Engineer: The target is an SDR family NAD(P)-dependent oxidoreductase from Enterobacterales: MGTHCEHILYWRDLSKPATDGFTRSECCINNLTRSLALSVAPDGILVNAIGVGAVTTDNWAQNMLPNVRNRRPELADKTDKEVMALLGREKTPVGRFGLPEDIAAIAAFLLSDRNQFVTGQTIEASGGADRFM

The starting design is a 74-residue minibinder: MSNEEKIKKLIKKIKKLGISPGDKKKYKELEKLLKELIKLGNAGYGRFKLVVYKKKNISKESEKLIDEAYKKLE

Backbone model:
Amino acid sequence: MGTHCEHILYWRDLSKPATDGFTRSECCINNLTRSLALSVAPDGILVNAIGVGAVTTDNWAQNMLPNVRNRRPELADKTDKEVMALLGREKTPVGRFGLPEDIAAIAAFLLSDRNQFVTGQTIEASGGADRFM
Amino acid sequence: MSNEEKIKKLIKKIKKLGISPGDKKKYKELEKLLKELIKLGNAGYGRFKLVVYKKKNISKESEKLIDEAYKKLE
Repeated sequence: MGTHCEHILYWRDLSKPATDGFTRSECCINNLTRSLALSVAPDGILVNAIGVGAVTTDNWAQNMLPNVRNRRPELADKTDKEVMALLGREKTPVGRFGLPEDIAAIAAFLLSDRNQFVTGQTIEASGGADRFM
Repeated sequence: MSNEEKIKKLIKKIKKLGISPGDKKKYKELEKLLKELIKLGNAGYGRFKLVVYKKKNISKESEKLIDEAYKKLE
């Protein structure tokens, strides 16, 4: 009969600057995920984390686009959509910003009964934007 | 309603939903709720953790470790 695994999922926004203090914090979260997963696996509990990067929302774009245009005058005449498409191509290897839907898809898999074997992992979901992790 | 209260309500809905590989409707609802939760987090509001498990009688050692991990993630 079907086995029902328990799931713990952590969320971390990788798009925030990993400045001097945050680099150590990211290592601690990855180690915590692995350590907890090993400890609770005998109870049938799977533990994973998602590192989220290069994901945008309408509110984020509206707040950031004026600053981008001030720094890059050649974009002053472009629409918000054109600027976001350009930035997505520049910032992510997959050629676009991620959307909340992209992250929700992997989170739903990790939390569902379809995941019976993946545990202890920090999965980078950034379209390749954070190449150092 | 504050973003913290919205997050708590979304987490409650996700926990009640229950996840089954054979139920496409519930899977789509989970994706919808996770999408909203991610939008709130990506707007600069906090980190969050999501626990979905069925067992009532996990070991006390596991409960302690999970509680300690939650505190470190706050």

How does it sit?

Analyst: None of these binders has been made or tested, so all structures and binding effects are predictions. The binder's second helix lays Tyr27, Leu30, Leu34 and Ile38 along a largely nonpolar target helix running from Pro100 to Leu111. Its strand lies beside the target strand spanning Glu6 to Arg12, and its third helix meets target Leu32 and Val40.

Engineer: Taking that as the parent sequence, describe the change in predicted affinity from mutating tyrosine 27 to tryptophan.

Analyst: Predicted affinity falls. Binder Tyr27 rests against target Ala108, Ser112 and Arg114 and hydrogen bonds to the backbone of Phe109. The mutant has no reliable pose, but tryptophan's extra bulk and missing hydroxyl are plausible causes.

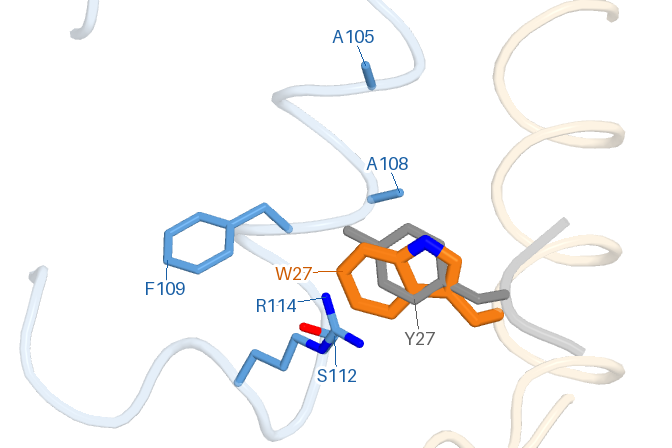
Tyrosine 27 to tryptophan, with the old side chain gray, the new one orange, and target residues including Ala108, Phe109 and Arg114 blue. Here and below, any dashes link polar atoms that lie close in one sampled model; only those that persist from model to model count as bonds in the text.

Engineer: Does glutamate 31 to aspartate make a stronger binder, a weaker one, or no change?

Analyst: A weaker binder is predicted. Glu31, on the binder's second helix, only grazes target Ala104, Ala105 and Ala108, and the mutant's placement is uncertain. The contacts explain little, though aspartate generally suits helices less well.

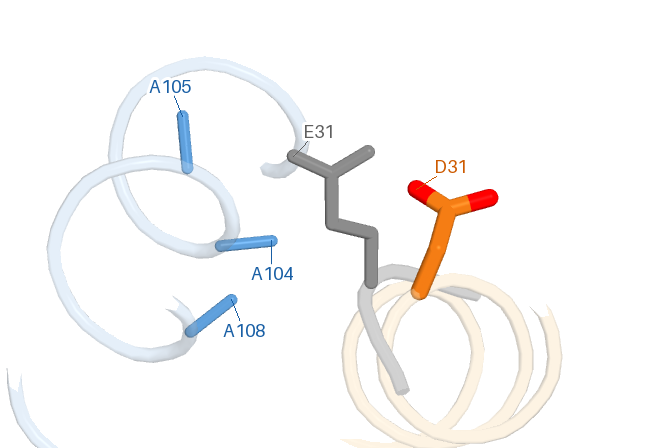
Glutamate 31 to aspartate, overlaid on the parent pose beside target Ala104, Ala105 and Ala108.

Engineer: Gain, loss or no change from isoleucine 38 to arginine?

Analyst: A large predicted loss. Binder Ile38 nestles among target Trp11, Pro100, Ile103 and Ala104. No dependable pose emerges with arginine, whose long, charged side chain probably fits this nonpolar patch poorly.

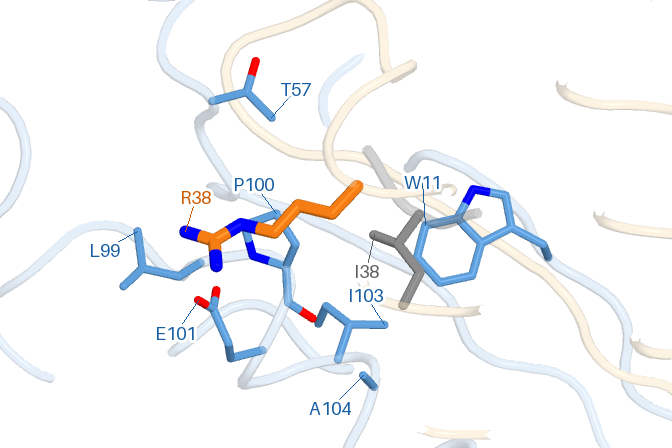
Isoleucine 38 to arginine, overlaid on the parent pose near target Trp11, Pro100, Ile103 and Ala104.

Engineer: What happens to binding when the binder carries leucine 50 to phenylalanine, serine 59 to glycine and leucine 73 to tyrosine?

Analyst: Binding is expected to deteriorate. In the parent sequence, strand residue Leu50 touches target Leu111, loop residue Ser59 hydrogen bonds to target Asp43, and third-helix Leu73 meets target Tyr10, Ile29 and Leu32. The mutant cannot be placed reliably. Glycine lacks serine's hydroxyl and the rings may crowd the interface, but no single mutation can be blamed.

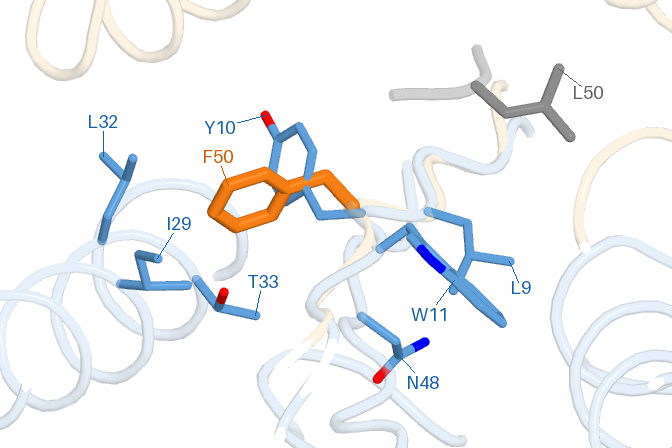
Leucine 50 to phenylalanine, overlaid on the parent pose near target Leu9, Tyr10, Trp11 and Asn48.

Engineer: Are leucine 34 to tyrosine, lysine 55 to glutamate and isoleucine 66 to arginine tolerated together?

Analyst: No, predicted affinity is lost. Binder Leu34 sits against target Ala104, Ala107, Ala108 and Leu111. The binder's loop residue Lys55 brushes target Glu6 and Asp43, and its third-helix Ile66 meets target Ile8. With the new pose unresolved, crowding at 34, charge repulsion at 55 and lost nonpolar contact at 66 all remain possible.

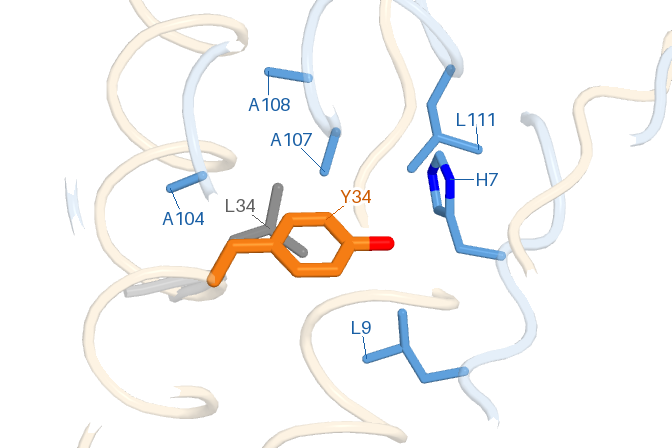
Leucine 34 to tyrosine beside target Ala104, Ala107, Ala108 and Leu111.

Engineer: With serine 20 to glycine, would the complex be more or less stable?

Analyst: More stable, as modelled, so this mutant becomes the parent sequence. Either residue in this binder loop only skims target Asp113. Elsewhere, binder Gly44 gains a backbone hydrogen bond with target Val55, binder Phe48 reaches target Asp13, and binder Arg47 is no longer near the like charge of target Arg12. Glycine's flexibility may help indirectly by letting the binder settle.

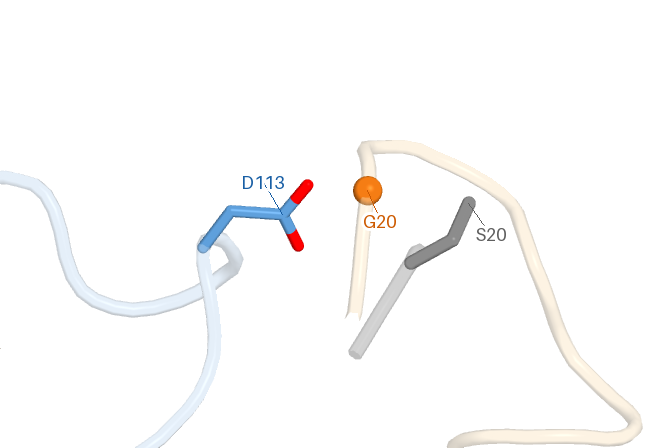
Serine 20 to glycine near target Asp113.

Engineer: How does predicted affinity respond to phenylalanine 48 to methionine?

Analyst: Predicted affinity drops. Phe48, on the binder's strand, contacts target Trp11, Arg12 and Asp13, whereas methionine keeps only Trp11. The pose shifts, breaking the backbone bond to target Val55 and separating binder Leu37 from target Trp11 and binder Tyr45 from target Ala54. The rigid ring may brace this region better than a flexible chain.

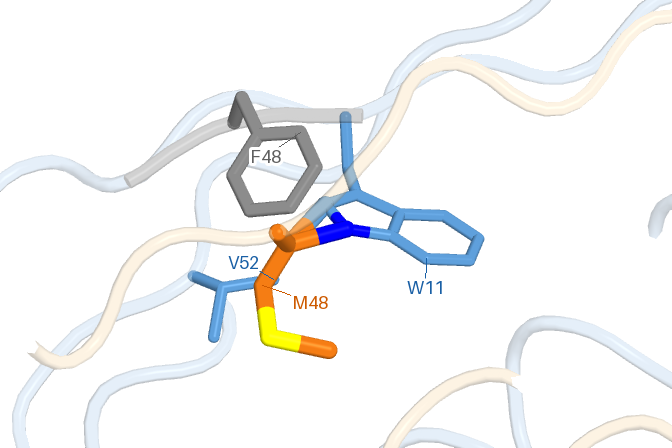
Phenylalanine 48 to methionine near target Trp11 and Val52, with the old binder overlaid on the new pose.

Engineer: Sort lysine 54 to leucine: stronger, weaker or unchanged?

Analyst: Much weaker, by prediction. Lys54, in the loop after the binder's strand, lies against target Glu6, and the mutant has no trustworthy pose. Leucine may be ill suited to this polar neighbor, though one contact hardly explains so large a loss.

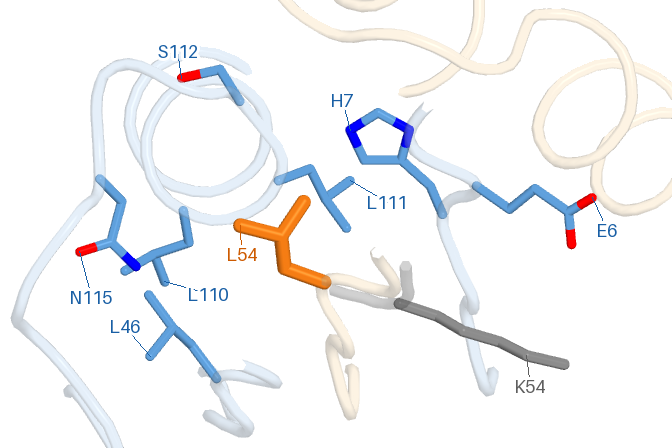
Lysine 54 to leucine near target Glu6, His7, Ser112 and Asn115.

Engineer: Is tyrosine 53 to alanine a gain, a loss or neither?

Analyst: Essentially no predicted change, and tyrosine stays. Tyr53, on the binder's strand, makes only glancing contacts. Alanine forms a backbone hydrogen bond with target Leu46 and touches Leu111, while binder Phe48 trades target Trp11 and Asp13 for Glu26 and Gly51. The ring at 53 seems dispensable in this parent sequence.

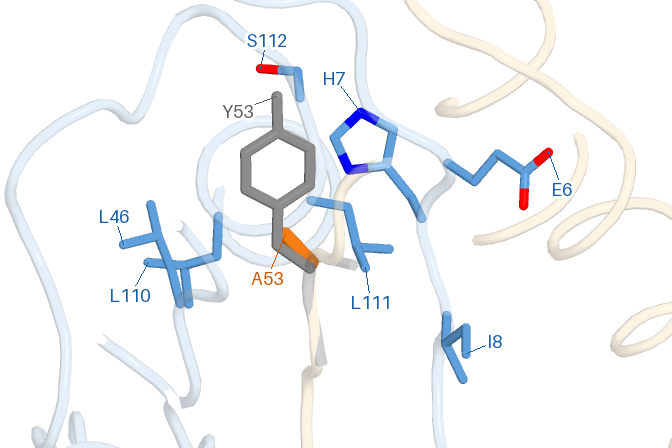
Tyrosine 53 to alanine among target Glu6, Ile8, Leu46 and Leu111.

Engineer: What happens to binding with isoleucine 38 to valine, asparagine 42 to proline and lysine 49 to isoleucine?

Analyst: Binding is predicted to improve, and all three enter the parent sequence. Binder Val38 keeps target Pro100 and Ile103 but gives up Trp11 and Ala104. In the binder's loop, Pro42 meets target Asp13, where asparagine only brushed target Ser15 and Asn59. On the binder's strand, Lys49 lay against target Trp11; isoleucine instead contacts target Ile29 and Ala49 and pairs its backbone with Tyr10. Binder Val51 and Tyr53 also gain packing. A nonpolar, beta-branched residue may seat the strand better, but the three effects cannot be separated.

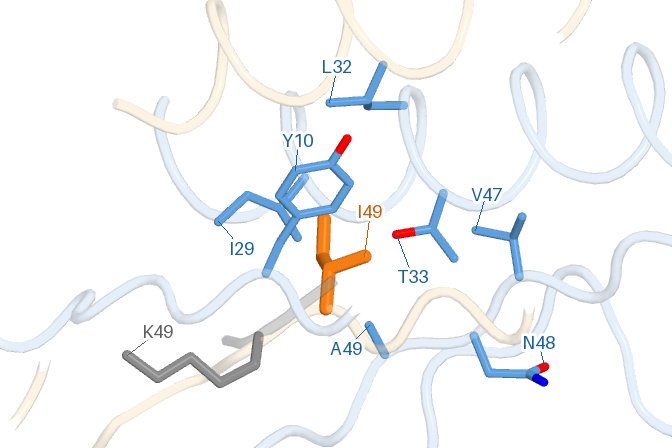
Lysine 49 to isoleucine near target Tyr10, Ile29 and Ala49.

Engineer: Is valine 52 to methionine tolerated without loss of affinity?

Analyst: Yes, with predicted affinity about unchanged, though it is not kept. Val52, on the binder's strand, pairs its backbone with target Leu46 and touches Leu110 and Leu111. Methionine retains only Leu111, so the contacts do not explain the even result.

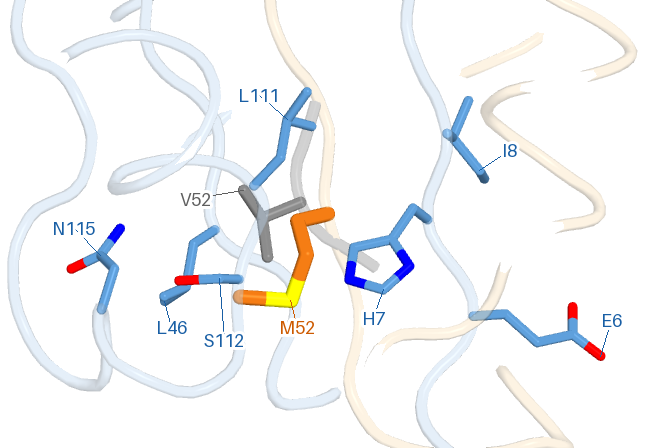
Valine 52 to methionine near target Leu46 and Leu111.

Engineer: Would glycine 44 to valine leave the complex more or less stable?

Analyst: About equally stable in the prediction, so glycine remains. Both versions of this binder loop form backbone hydrogen bonds with target Ala54 and Val55. Valine adds contact with target Trp60, perhaps offset by losses elsewhere, such as binder Phe48 leaving target Val52.

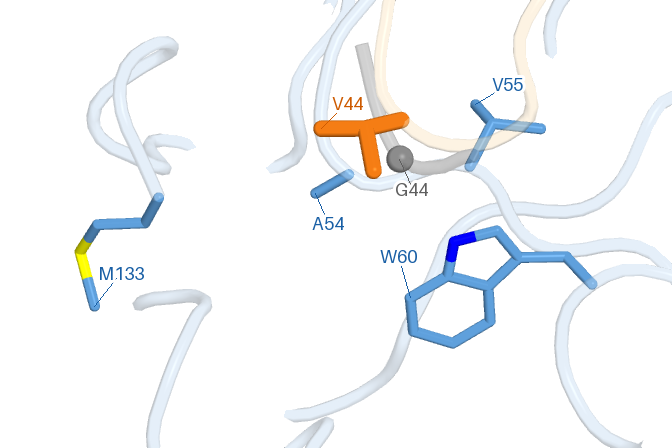
Glycine 44 to valine beside target Ala54, Val55 and Trp60.

Engineer: Describe the effect of glycine 41 to aspartate.

Analyst: Predicted affinity holds steady, and the parent sequence stands. Gly41, in the same binder loop, skims target Trp11, while aspartate finds no lasting partner. Binder Lys35 loses its salt bridge to target Glu101, among other changes, suggesting that this bridge is not essential.

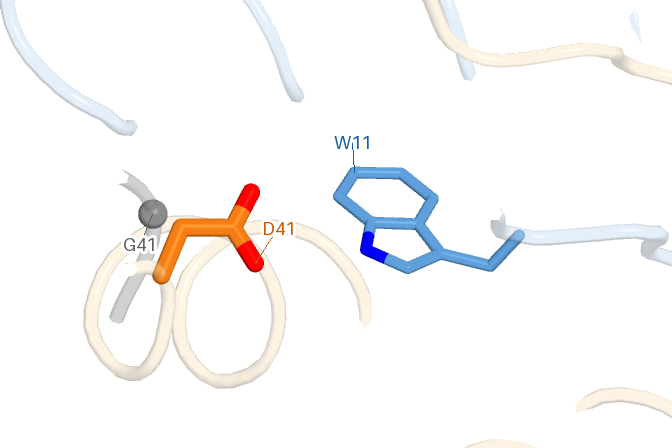
Glycine 41 to aspartate near target Trp11.

Engineer: Where does leucine 50 to valine belong: stronger binder, weaker binder or no change?

Analyst: No appreciable change is predicted, and leucine stays. Binder Leu50 now contacts target Leu9, Ile50, Ala107, Leu110 and Leu111 and pairs its backbone with Asn48. Valine makes only faint contacts, which leaves the tolerance unexplained.

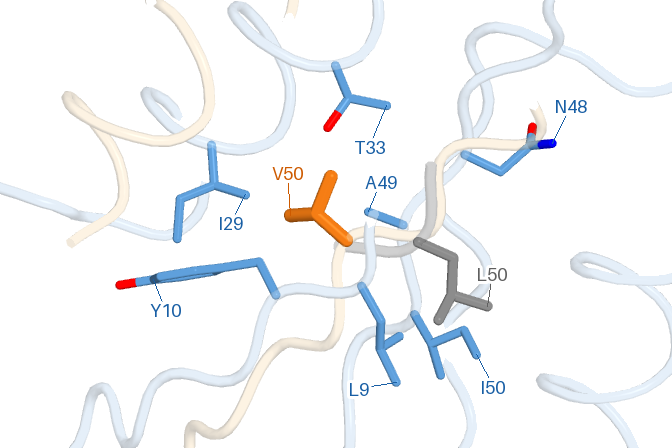
Leucine 50 to valine near target Leu9, Asn48, Ala49 and Ile50.

Engineer: Gain, loss or no change from glycine 41 to phenylalanine?

Analyst: A predicted gain, carried into the parent sequence. Where glycine hardly reached target Trp11, binder Phe41 packs against it, and its backbone hydrogen bonds to target Thr57. Binder Tyr45 regains target Ala54, although the salt bridge to target Glu101 and some nearby packing disappear. Since aspartate brings no benefit here, covering tryptophan with a nonpolar ring is the likely advantage.

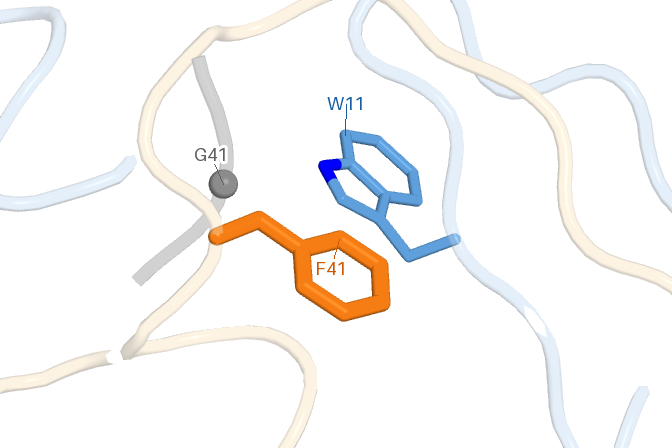
Glycine 41 to phenylalanine beside target Trp11.

Engineer: What happens to binding with proline 21 to lysine?

Analyst: Binding is expected to stay level, so proline is retained. Binder loop residue Pro21 lightly touches target Asp113. Lysine hydrogen bonds to that residue through its own backbone, and its charge appears to add little.

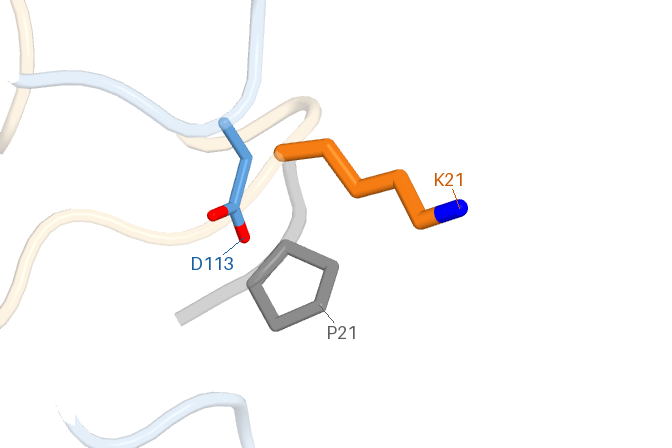
Proline 21 to lysine near target Asp113.

Engineer: Can the binder take glutamate 31 to phenylalanine without losing affinity?

Analyst: No, computed affinity declines, and glutamate stays. Phenylalanine presses against target Glu101, Ala104 and Ala105, where glutamate made only slight contact. The added packing does not account for the loss, and both a shorter acid and a large ring fare worse here.

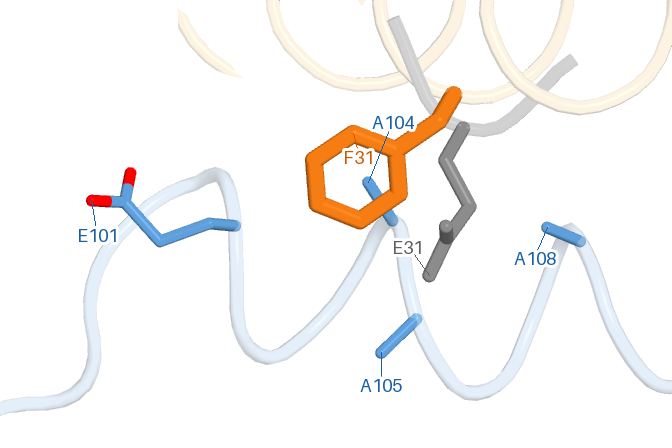
Glutamate 31 to phenylalanine near target Glu101, Ala104, Ala105 and Ala108.

Engineer: Which design comes out best overall?

Analyst: The predictions favor this sequence: MSNEEKIKKLIKKIKKLGIGPGDKKKYKELEKLLKELVKLFPAGYGRFILVVYKKKNISKESEKLIDEAYKKLE

It carries serine 20 to glycine, isoleucine 38 to valine, glycine 41 to phenylalanine, asparagine 42 to proline and lysine 49 to isoleucine. Its predicted binding is far better than the starting design's, and its interface is modelled with confidence.

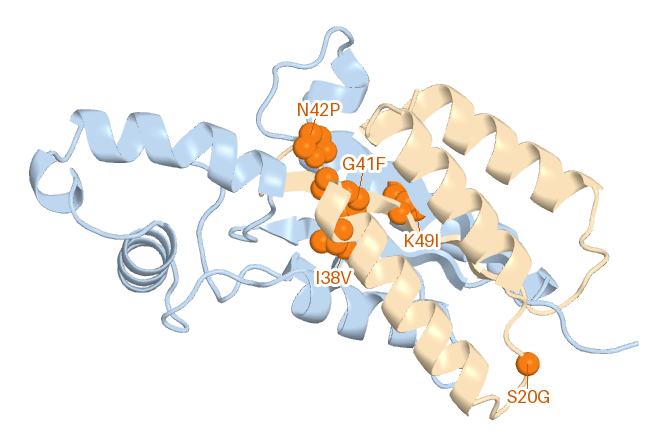
The final complex, with the target pale blue, the binder pale orange, and side chains that differ from the start as orange spheres.

Engineer: What does this target want from a binder?

Analyst: The predictions favor a binder strand that pairs its backbone with two target strands, around Glu6 to Arg12 and Leu46 to Val52. Binder positions 48 to 52 supply nonpolar side chains, with phenylalanine preferred over methionine at 48, while binder Arg47 forms salt bridges with target Glu26 and Glu124.

On the binder's second helix, they favor tyrosine at 27, glutamate at 31 and aliphatic residues at 34 and 38. In its loops, they favor glycine at 20, an aromatic ring at 41 against target Trp11, and lysine at 54, which ends up hydrogen bonded to the backbone of target Ser112.

Above all, they argue against arginine at binder position 38 and leucine at 54, and also against extra bulk at 27 or 31. More contact alone does not ensure better predicted binding.